Client: The target is ribosomal silencing factor RsfS from Pasteurellaceae: MRERNVEQNLVEFLTKTLDDLKAQDILAIDVKGKSSITDTMILATGTSSRHVASTAERLITEAKQAGFEVFGDEGKAVADWIVVDFGQAIVHLLQSDSREMYQLEKLWA

The starting antibody Fv is: VH: QVQLQQSGPRLVRPSQTLSLTCAISGDSISSRFTFESWIRQSPSRGLEWLGRTHSFLPGNNDYAVSVKSRITVNPDTSRNQFTLQLNSVTPEDTALYYCARESLPYPGSLIWGQGTLVTVSS VL: QSALTQPASVSGSPGQSITISCTGTSSDVRRINFISWYQQHPDKAPKVLLYEASKRASGVSSRFSGSKSGNTASLTISGLQAEDQADYHCSSWNFDEPGVFGGGTKLTVL

Computed backbone of the complex, before any changes:
Amino acid sequence: MRERNVEQNLVEFLTKTLDDLKAQDILAIDVKGKSSITDTMILATGTSSRHVASTAERLITEAKQAGFEVFGDEGKAVADWIVVDFGQAIVHLLQSDSREMYQLEKLWA
Amino acid sequence: QVQLQQSGPRLVRPSQTLSLTCAISGDSISSRFTFESWIRQSPSRGLEWLGRTHSFLPGNNDYAVSVKSRITVNPDTSRNQFTLQLNSVTPEDTALYYCARESLPYPGSLIWGQGTLVTVSS
Amino acid sequence: QSALTQPASVSGSPGQSITISCTGTSSDVRRINFISWYQQHPDKAPKVLLYEASKRASGVSSRFSGSKSGNTASLTISGLQAEDQADYHCSSWNFDEPGVFGGGTKLTVL
């Protein structure tokens, strides 16, 4: 199995699933050579803490059913910002206020 | 339970380099989504954030403008620790130095080391 | 100059409630959502009480609460106790710059 194809399949799956779950402002950032912990950072916005939480739960469940490994998650108790680790990609789900305030995409600019 | 333990000299001569070490126990410095910081405290300036590393952006540090020409913060993954080096110190660098750590989904929820009082004097 | 202003001191009697303010500049209204509060007893390291203006850190008593209005965050300590006598610091969090601290507030329990 080629490494590029596995990463592309994971990122395509996560992006499509986030879109299907109505997450907004989905942005995939290639961080190869910039980060030692992953290849791609995926940012997405939820409309409420409830939406952020439900999206993270469904994303994890659907990824496991699709055969992708989930290495962990953090932030579900408050759910204004949830991080999910898929290995070659890390998903950041944020409420819009948090997304705008933190501007995480600037970290890799 | 994560704890930070500091070590380093308590007296440094002017013009020399101040070097401090912060050892992490109960977690790996390579844990995802963490920041490692150095902060100092003095009567005249209060608490002052000096520098910060990113576990997810190694080598891409943020430094306070006041010290950025003299400061380096480096992780040491093999020893599970991180360091502060502050070059060309003067008596104005006399302070209580802290290391601190936090994780991304909990910004500003710092865990602090015990502090090291460093005196810069002839 | 610090971007966060705190009163130098506040005082209260046991059992009362007190409030400590932390005010940013008018241009920093969004940063008030990300204020953290730390308690520091003499000769001890600071300990986080609140983050994101109002969220309590693990193990922190519900006597400590946070609020915000405009460009001001506030720490409220209810049921004041002698051990609450300490210095209290606010800080502003920012991912693309080092954070800043307020000047600190000395709380005296009378």
């Amino acid at each position: 199995m080629r490494e590029r194809n596995v990463e592309q399949n994971l990122v395509e799956f996560l992006t499509k699933t986030l879109d299907d779950l109505k997450a907004q402002d989905i942005l995939a950032i290639d961080v190869k050579g910039k980060s030692s912990i992953t290849d791609t950072m995926i940012l997405a916005t939820g409309t409420s803490s409830r939406h952020v939480a439900s999206t993270a739960e469904r994303l994890i469940t659907e990824a496991k059913q699709a055969g992708f490994e989930v290495f962990g998650d953090e932030g579900k108790a408050v759910a204004d910002w949830i991080v999910v680790d898929f290995g070659q990609a890390i998903v950041h789900l944020l409420q819009s206020d948090s997304r705008e305030m933190y501007q995480l995409e600037k970290l890799w600019a | 339970q994560v704890q930070l333990q500091q070590s380093g000299p308590r007296l440094v001569r002017p013009s020399q380099t101040l070097s401090l070490t912060c050892a992490i126990s109960g977690d790996s410095i390579s844990s995802r989504f963490t920041f490692e910081s150095w902060i100092r405290q003095s009567p005249s300036r209060g608490l002052e954030w000096l520098g910060r590393t990113h576990s997810f952006l190694p080598g891409n540090n943020d430094y306070a403008v006041s010290v950025k020409s003299r400061i380096t913060v480096n992780p040491d993954t093999s020893r599970n620790q991180f360091t502060l080096q502050l070059n060309s110190v003067t008596p104005e660098d006399t302070a209580l130095y802290y290391c601190a750590r936090e994780s991304l989904p909990y910004p500003g929820s710092l865990i602090w080391g015990q502090g090291t009082l460093v005196t810069v004097s002839s | 100059q610090s971007a966060l202003t705190q009163p130098a001191s506040v005082s209260g009697s046991p059992g009362q409630s007190i409030t400590i303010s932390c005010t940013g500049t008018s241009s920093d209204v969004r940063r008030i959502n990300f204020i953290s509060w730390y308690q520091q007893h003499p000769d001890k390291a600071p300990k986080v009480l609140l983050y994101e203006a109002s969220k309590r850190a693990s193990g922190v008593s519900s006597r400590f609460s946070g609020s915000k209005s405009g460009n001001t965050a506030s720490l409220t300590i209810s049921g004041l106790q002698a051990e609450d006598q300490a210095d209290y610091h606010c800080s502003s969090w920012n991912f693309d710059e080092p954070g800043v601290f307020g000047g600190g507030t000395k709380l005296t329990v009378l």

Consultant: Every structure and binding effect discussed here is predicted, not measured.

Client: What happens in the first round, with VH p.Phe56Ser/p.Pro105Ser, numbering each chain sequentially?

Consultant: VH Phe56 lies against target Ile37 and Leu107, its backbone hydrogen-bonded to Ser35, while VH Pro105 touches target Glu74. The variant scores far below the starting design, which remains our template, the best design so far. It cannot be placed reliably on the target. Lost hydrophobic surface or a more flexible CDR-H3 could be responsible.

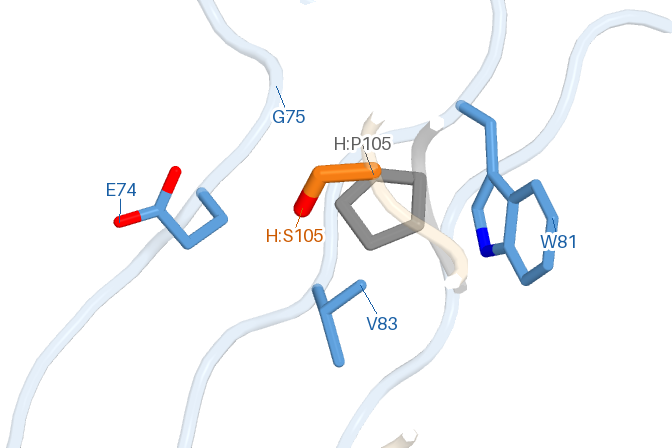
VH p.Pro105Ser is overlaid on the template's pose, with the old side chain gray, the new one orange and target Glu74, Gly75, Trp81 and Val83 blue. The close-ups each come from a single predicted structure, whose polar contacts are dashed; the text follows the consensus of the predictions, so the two can differ.

Client: How about VH p.Arg32Glu/p.Phe56Trp?

Consultant: VH Arg32 forms a salt bridge with target Asp85 and hydrogen-bonds to the backbone of Ile37, a residue VH Phe56 also touches. Predicted binding is essentially unchanged, so the template stays. VH Glu32 puts a like charge beside target Asp85, while VH Trp56 reaches target Trp108 and adds a backbone hydrogen bond to Ser36. A loss and a gain may cancel.

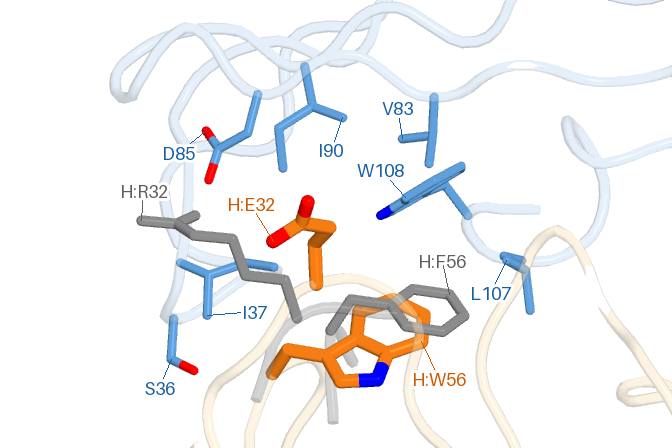
VH p.Arg32Glu/p.Phe56Trp is shown with target Ser36, Ile37, Asp85 and Trp108.

Client: And VH p.Arg32Leu / VL p.Arg31Ile?

Consultant: This again replaces the arginine paired with target Asp85; VL Arg31 has no steady contact. The variant scores about level with the template and is not kept. VH Leu32 rests against target Val83 and Asp85, suggesting that nonpolar packing can stand in for the salt bridge.

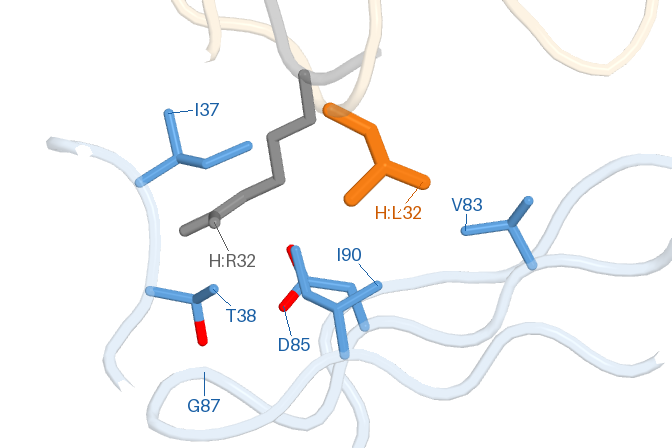
VH p.Arg32Leu appears beside target Ile37, Val83 and Asp85.

Client: What does VH p.Leu104Phe/p.Pro105Leu do?

Consultant: These CDR-H3 neighbors touch target Trp81 and Glu74, respectively. The calculation strongly disfavors the pair, and no reliable binding arrangement emerges. Larger side chains may crowd the target's strands, or the loop may need proline's rigidity, which would also fit the first round.

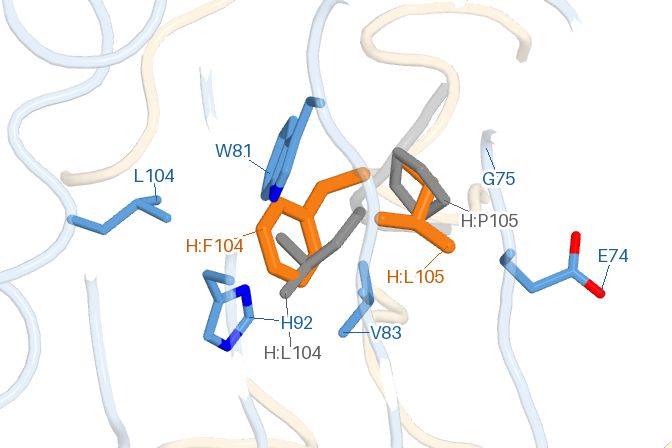
VH p.Leu104Phe/p.Pro105Leu is overlaid on the template's pose near target Glu74, Trp81 and Val83.

Client: What about VL p.Arg31Ser/p.Phe95Val?

Consultant: Only VL Phe95, in CDR-L3, has steady contacts: target Trp81, Tyr102, Leu104 and Leu107. Predicted binding hardly changes, and the template stands. VL Val95 loses target Trp81 but keeps the others and adds Lys106, which also pairs with VL Asp96. A smaller hydrophobic residue seems acceptable here.

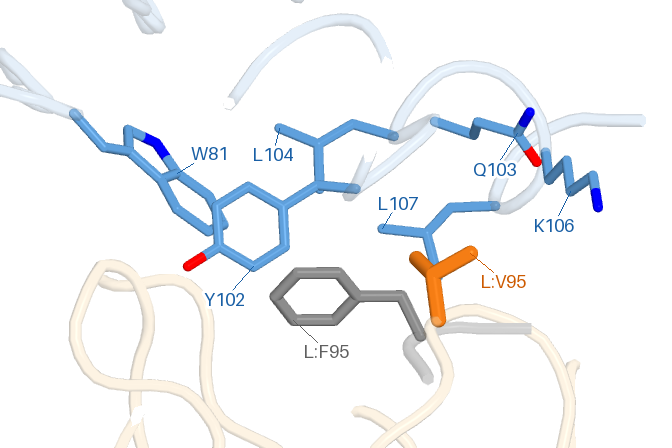
VL p.Phe95Val is shown among target Trp81, Tyr102, Leu104, Lys106 and Leu107.

Client: How does VH p.Phe33Leu/p.Phe56Tyr fare?

Consultant: VH Phe33, in CDR-H1, covers target strand residues Val83, Ile90 and His92, and VH Phe56, in CDR-H2, spans target Ile37 and Leu107. This variant is expected to be a stronger binder and becomes the template. VH Leu33 now touches target Ile37 and Val83, and VH Tyr56 stays against target Ile37. Leucine may fit this hydrophobic patch more comfortably, but the contacts offer no clear explanation, and neither substitution can be credited alone.

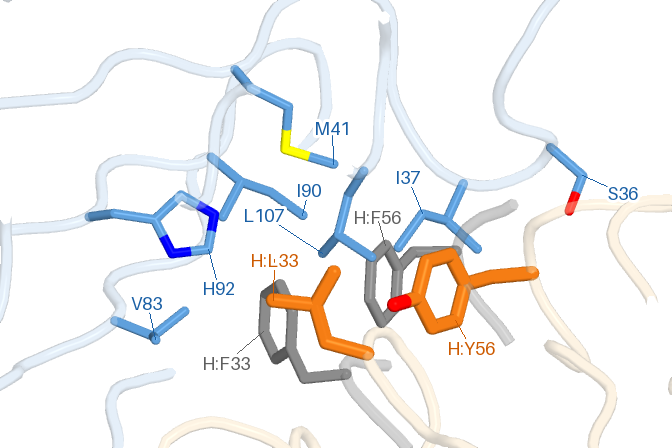
VH p.Phe33Leu/p.Phe56Tyr is shown with target Ile37, Val83, Ile90, His92 and Leu107.

Client: From that template, what comes of VH p.Tyr106His / VL p.Phe95Asn?

Consultant: VH Tyr106, in CDR-H3, lies against target Glu74 and Gly75 and hydrogen-bonds to both; VL Phe95 occupies its hydrophobic patch. Predicted binding is reduced. VH His106 only grazes its partners, and VL Asn95 trades packing for hydrogen bonds to the backbone of target Tyr102 and Gln103. Those probably fail to repay the lost nonpolar contact.

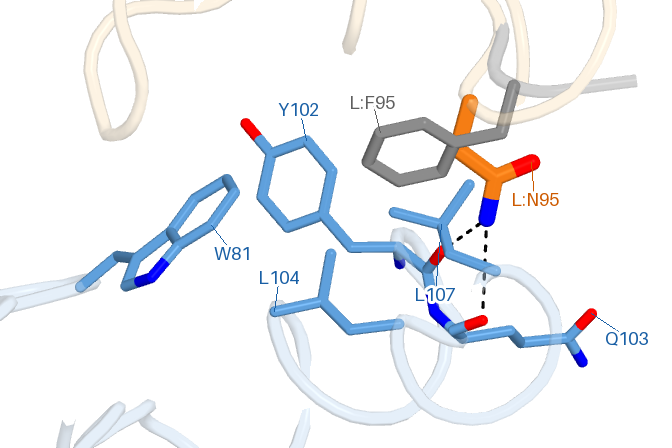
VL p.Phe95Asn appears with target Trp81, Tyr102, Gln103 and Leu107.

Client: And VH p.Ile29Leu/p.Tyr106Phe?

Consultant: VH Ile29 has no lasting target contact, while VH Tyr106 bonds to target Glu74 and Gly75. The calculation has no real preference, so the template is retained. VH Phe106 still lies against both residues without the hydrogen bonds, suggesting that the ring matters more than the hydroxyl.

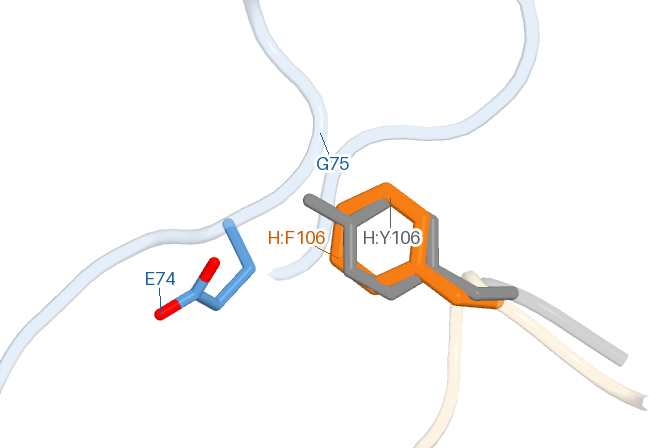
VH p.Tyr106Phe is shown beside target Glu74 and Gly75.

Client: What about VH p.Tyr106Glu / VL p.Ile32Leu?

Consultant: The same tyrosine on target Glu74 and Gly75 is replaced, along with VL Ile32, which lacks a steady partner. The variant scores below the template. VH Glu106 disengages and the antibody shifts, losing contacts with target Met101 and Tyr102. Losing the ring, perhaps with repulsion from target Glu74, is a likely cause.

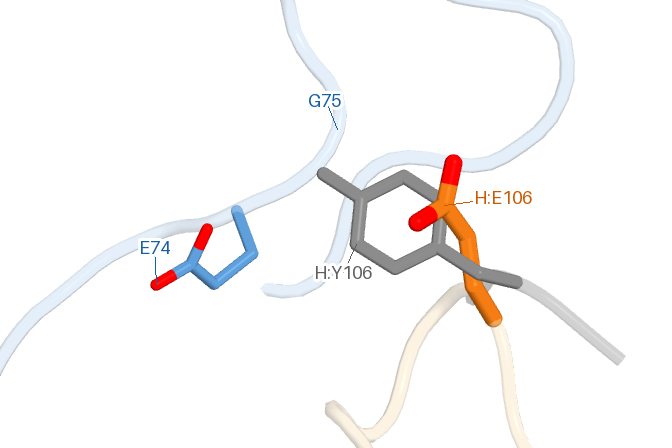
VH p.Tyr106Glu is shown with target Glu74 and Gly75.

Client: How does VH p.Tyr106Gly / VL p.Asp96Thr compare?

Consultant: In the template, VL Asp96 forms a salt bridge with target Lys106, and VH Tyr106 covers target Glu74 and Gly75. The pair is predicted to destabilize the complex greatly. VH Gly106 makes no steady contact, and VL Thr96 touches the lysine without pairing charges. Both losses may count, and glycine may also loosen the loop.

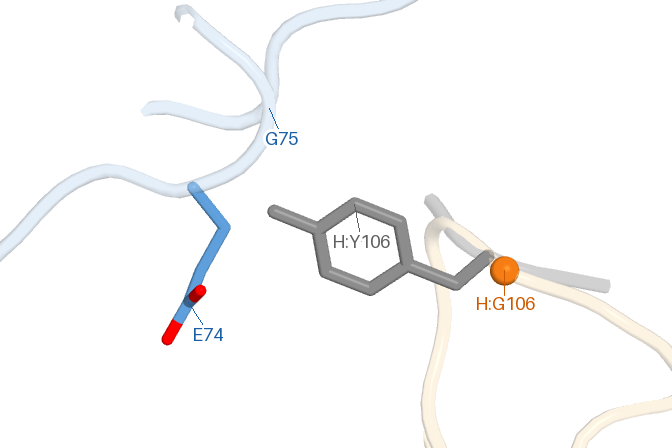
VH p.Tyr106Gly appears with target Glu74 and Gly75.

Client: And VH p.Ser28Arg/p.Tyr106Phe?

Consultant: VH Ser28 has no steady partner, unlike the tyrosine on target Glu74 and Gly75. Predicted binding is about unchanged, and neither substitution is kept. VH Arg28 finds no partner either, while VH Phe106 preserves the packing, again suggesting that the ring suffices.

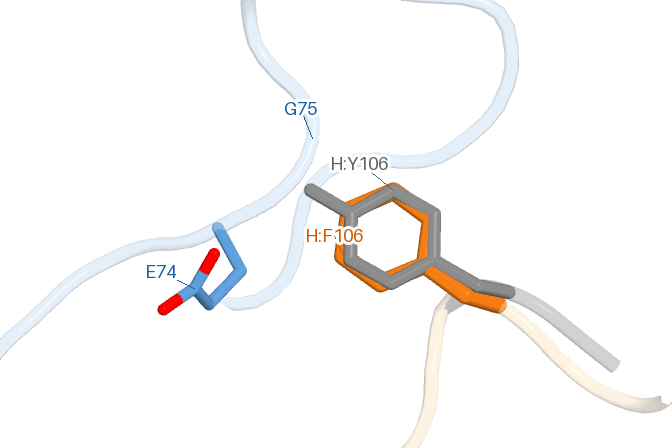
VH p.Tyr106Phe is drawn next to target Glu74 and Gly75.

Client: What happens with VH p.Asn60Glu / VL p.Phe95Arg?

Consultant: VH Asn60 makes no regular contact, whereas VL Phe95 meets target Trp81, Tyr102, Leu104 and Leu107. The result is expected to be a weaker binder. VL Arg95 hydrogen-bonds to the backbone of target Tyr102 but packs only against Leu107. Since VH Glu60 stays unengaged, a charge in this hydrophobic patch is the likelier problem.

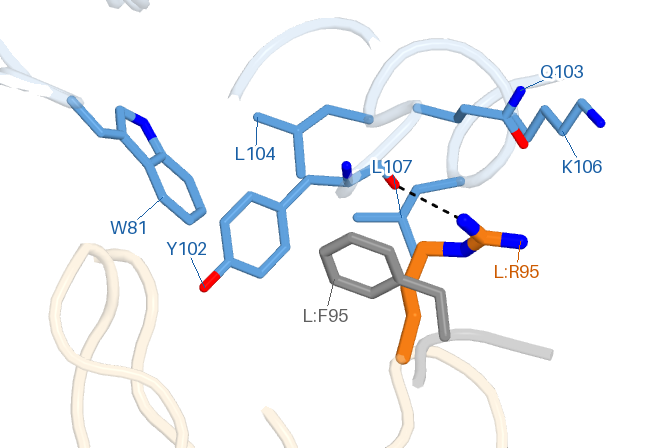
VL p.Phe95Arg is shown among target Trp81, Tyr102, Leu104 and Leu107.

Client: What about VH p.Ile29Val/p.Tyr106Arg?

Consultant: Of these, only the tyrosine steadily touches the target, at Glu74 and Gly75. The calculation disfavors the variant. VH Arg106 gains a salt bridge with target Glu74, but the antibody shifts and VL Phe95 loses target Tyr102. Complementary charge apparently cannot replace the ring's fit.

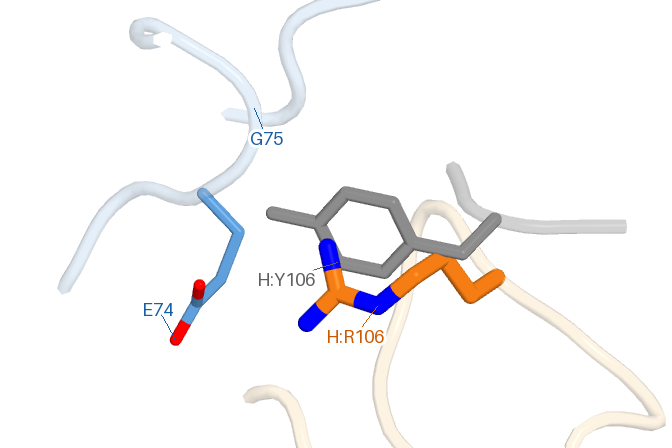
VH p.Tyr106Arg appears beside target Glu74 and Gly75.

Client: And VH p.Tyr106Asn / VL p.Lys55Tyr?

Consultant: VL Lys55, in CDR-L2, forms a salt bridge with target Asp80, along the loop from VH Tyr106's partners, target Glu74 and Gly75. Predicted binding is sharply reduced. VH Asn106 loses steady contact, and VL Tyr55 rests on target Val78 instead of pairing with Asp80. The two losses probably compound.

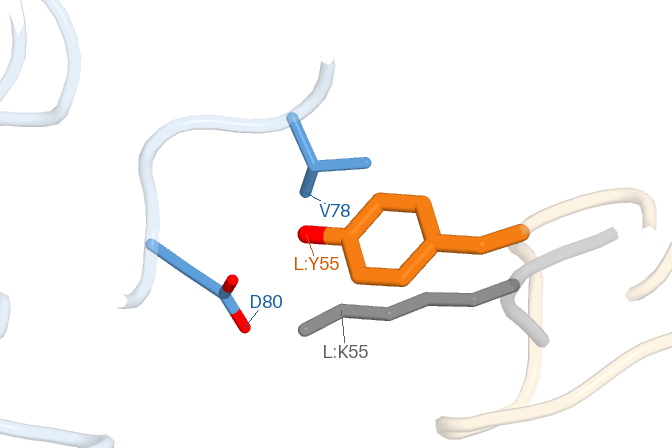
VL p.Lys55Tyr is shown with target Val78 and Asp80.

Client: How does VH p.Ser55His/p.Leu104Val fare?

Consultant: VH Ser55, in CDR-H2, only brushes target Ser36, and VH Leu104 lies against target Trp81. The variant scores far above the template and replaces it. VH His55 packs against target Ile37 and makes a backbone hydrogen bond to Ser35, while VH Val104 keeps target Trp81. VH Leu33 gains target Gly72, Asp73 and Glu74, although VH Tyr106 loses its hydrogen bond to that glutamate. Histidine may fill unused space while the smaller valine allows closer seating, but their contributions cannot be separated.

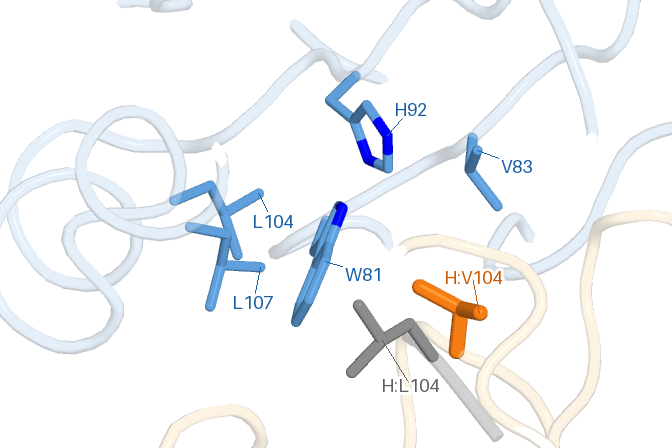
VH p.Leu104Val is shown with target Trp81, Val83, His92, Leu104 and Leu107.

Client: Which design comes out best overall?

Consultant: The one carrying VH p.Phe33Leu/p.Ser55His/p.Phe56Tyr/p.Leu104Val, with VL unchanged. It is expected to be a much stronger binder than the start: VH: QVQLQQSGPRLVRPSQTLSLTCAISGDSISSRLTFESWIRQSPSRGLEWLGRTHHYLPGNNDYAVSVKSRITVNPDTSRNQFTLQLNSVTPEDTALYYCARESVPYPGSLIWGQGTLVTVSS VL: QSALTQPASVSGSPGQSITISCTGTSSDVRRINFISWYQQHPDKAPKVLLYEASKRASGVSSRFSGSKSGNTASLTISGLQAEDQADYHCSSWNFDEPGVFGGGTKLTVL

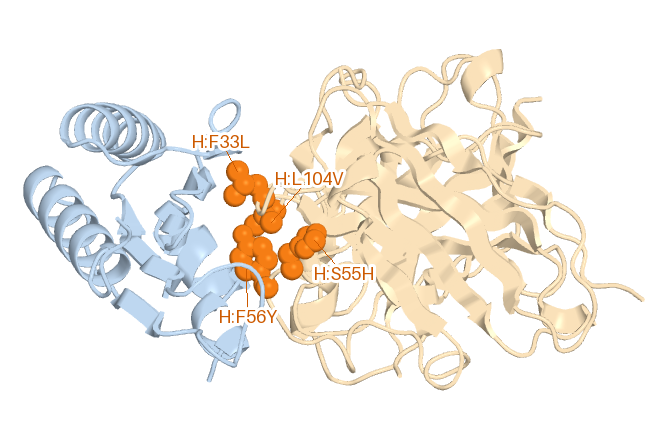
The whole final complex shows the target in pale blue, the binder in pale orange and the substituted side chains as orange spheres.

Client: So what does this target want from a binder?

Consultant: The predictions favor well-fitted hydrophobic contact. VH Leu33 lies across the target strands around Val83, VH His55 and Tyr56 put rings against target Ile37, and compact VH Val104 meets target Trp81, though these gains come in pairs. VH position 106 prefers tyrosine or phenylalanine beside target Gly75. VL position 95 prefers a nonpolar side chain, phenylalanine or valine, against target Tyr102, Leu104 and Leu107.

The calculations argue against giving up the six-membered ring at VH 106 or putting polar or charged residues at VL 95, even when new hydrogen bonds or salt bridges form. They also favor keeping VH Pro105 and the VL Lys55 bridge to target Asp80, and leaving VL Asp96 alone, although none is tested in isolation. The VH Arg32 salt bridge appears replaceable, and substitutions that stay out of contact show no evident predicted benefit.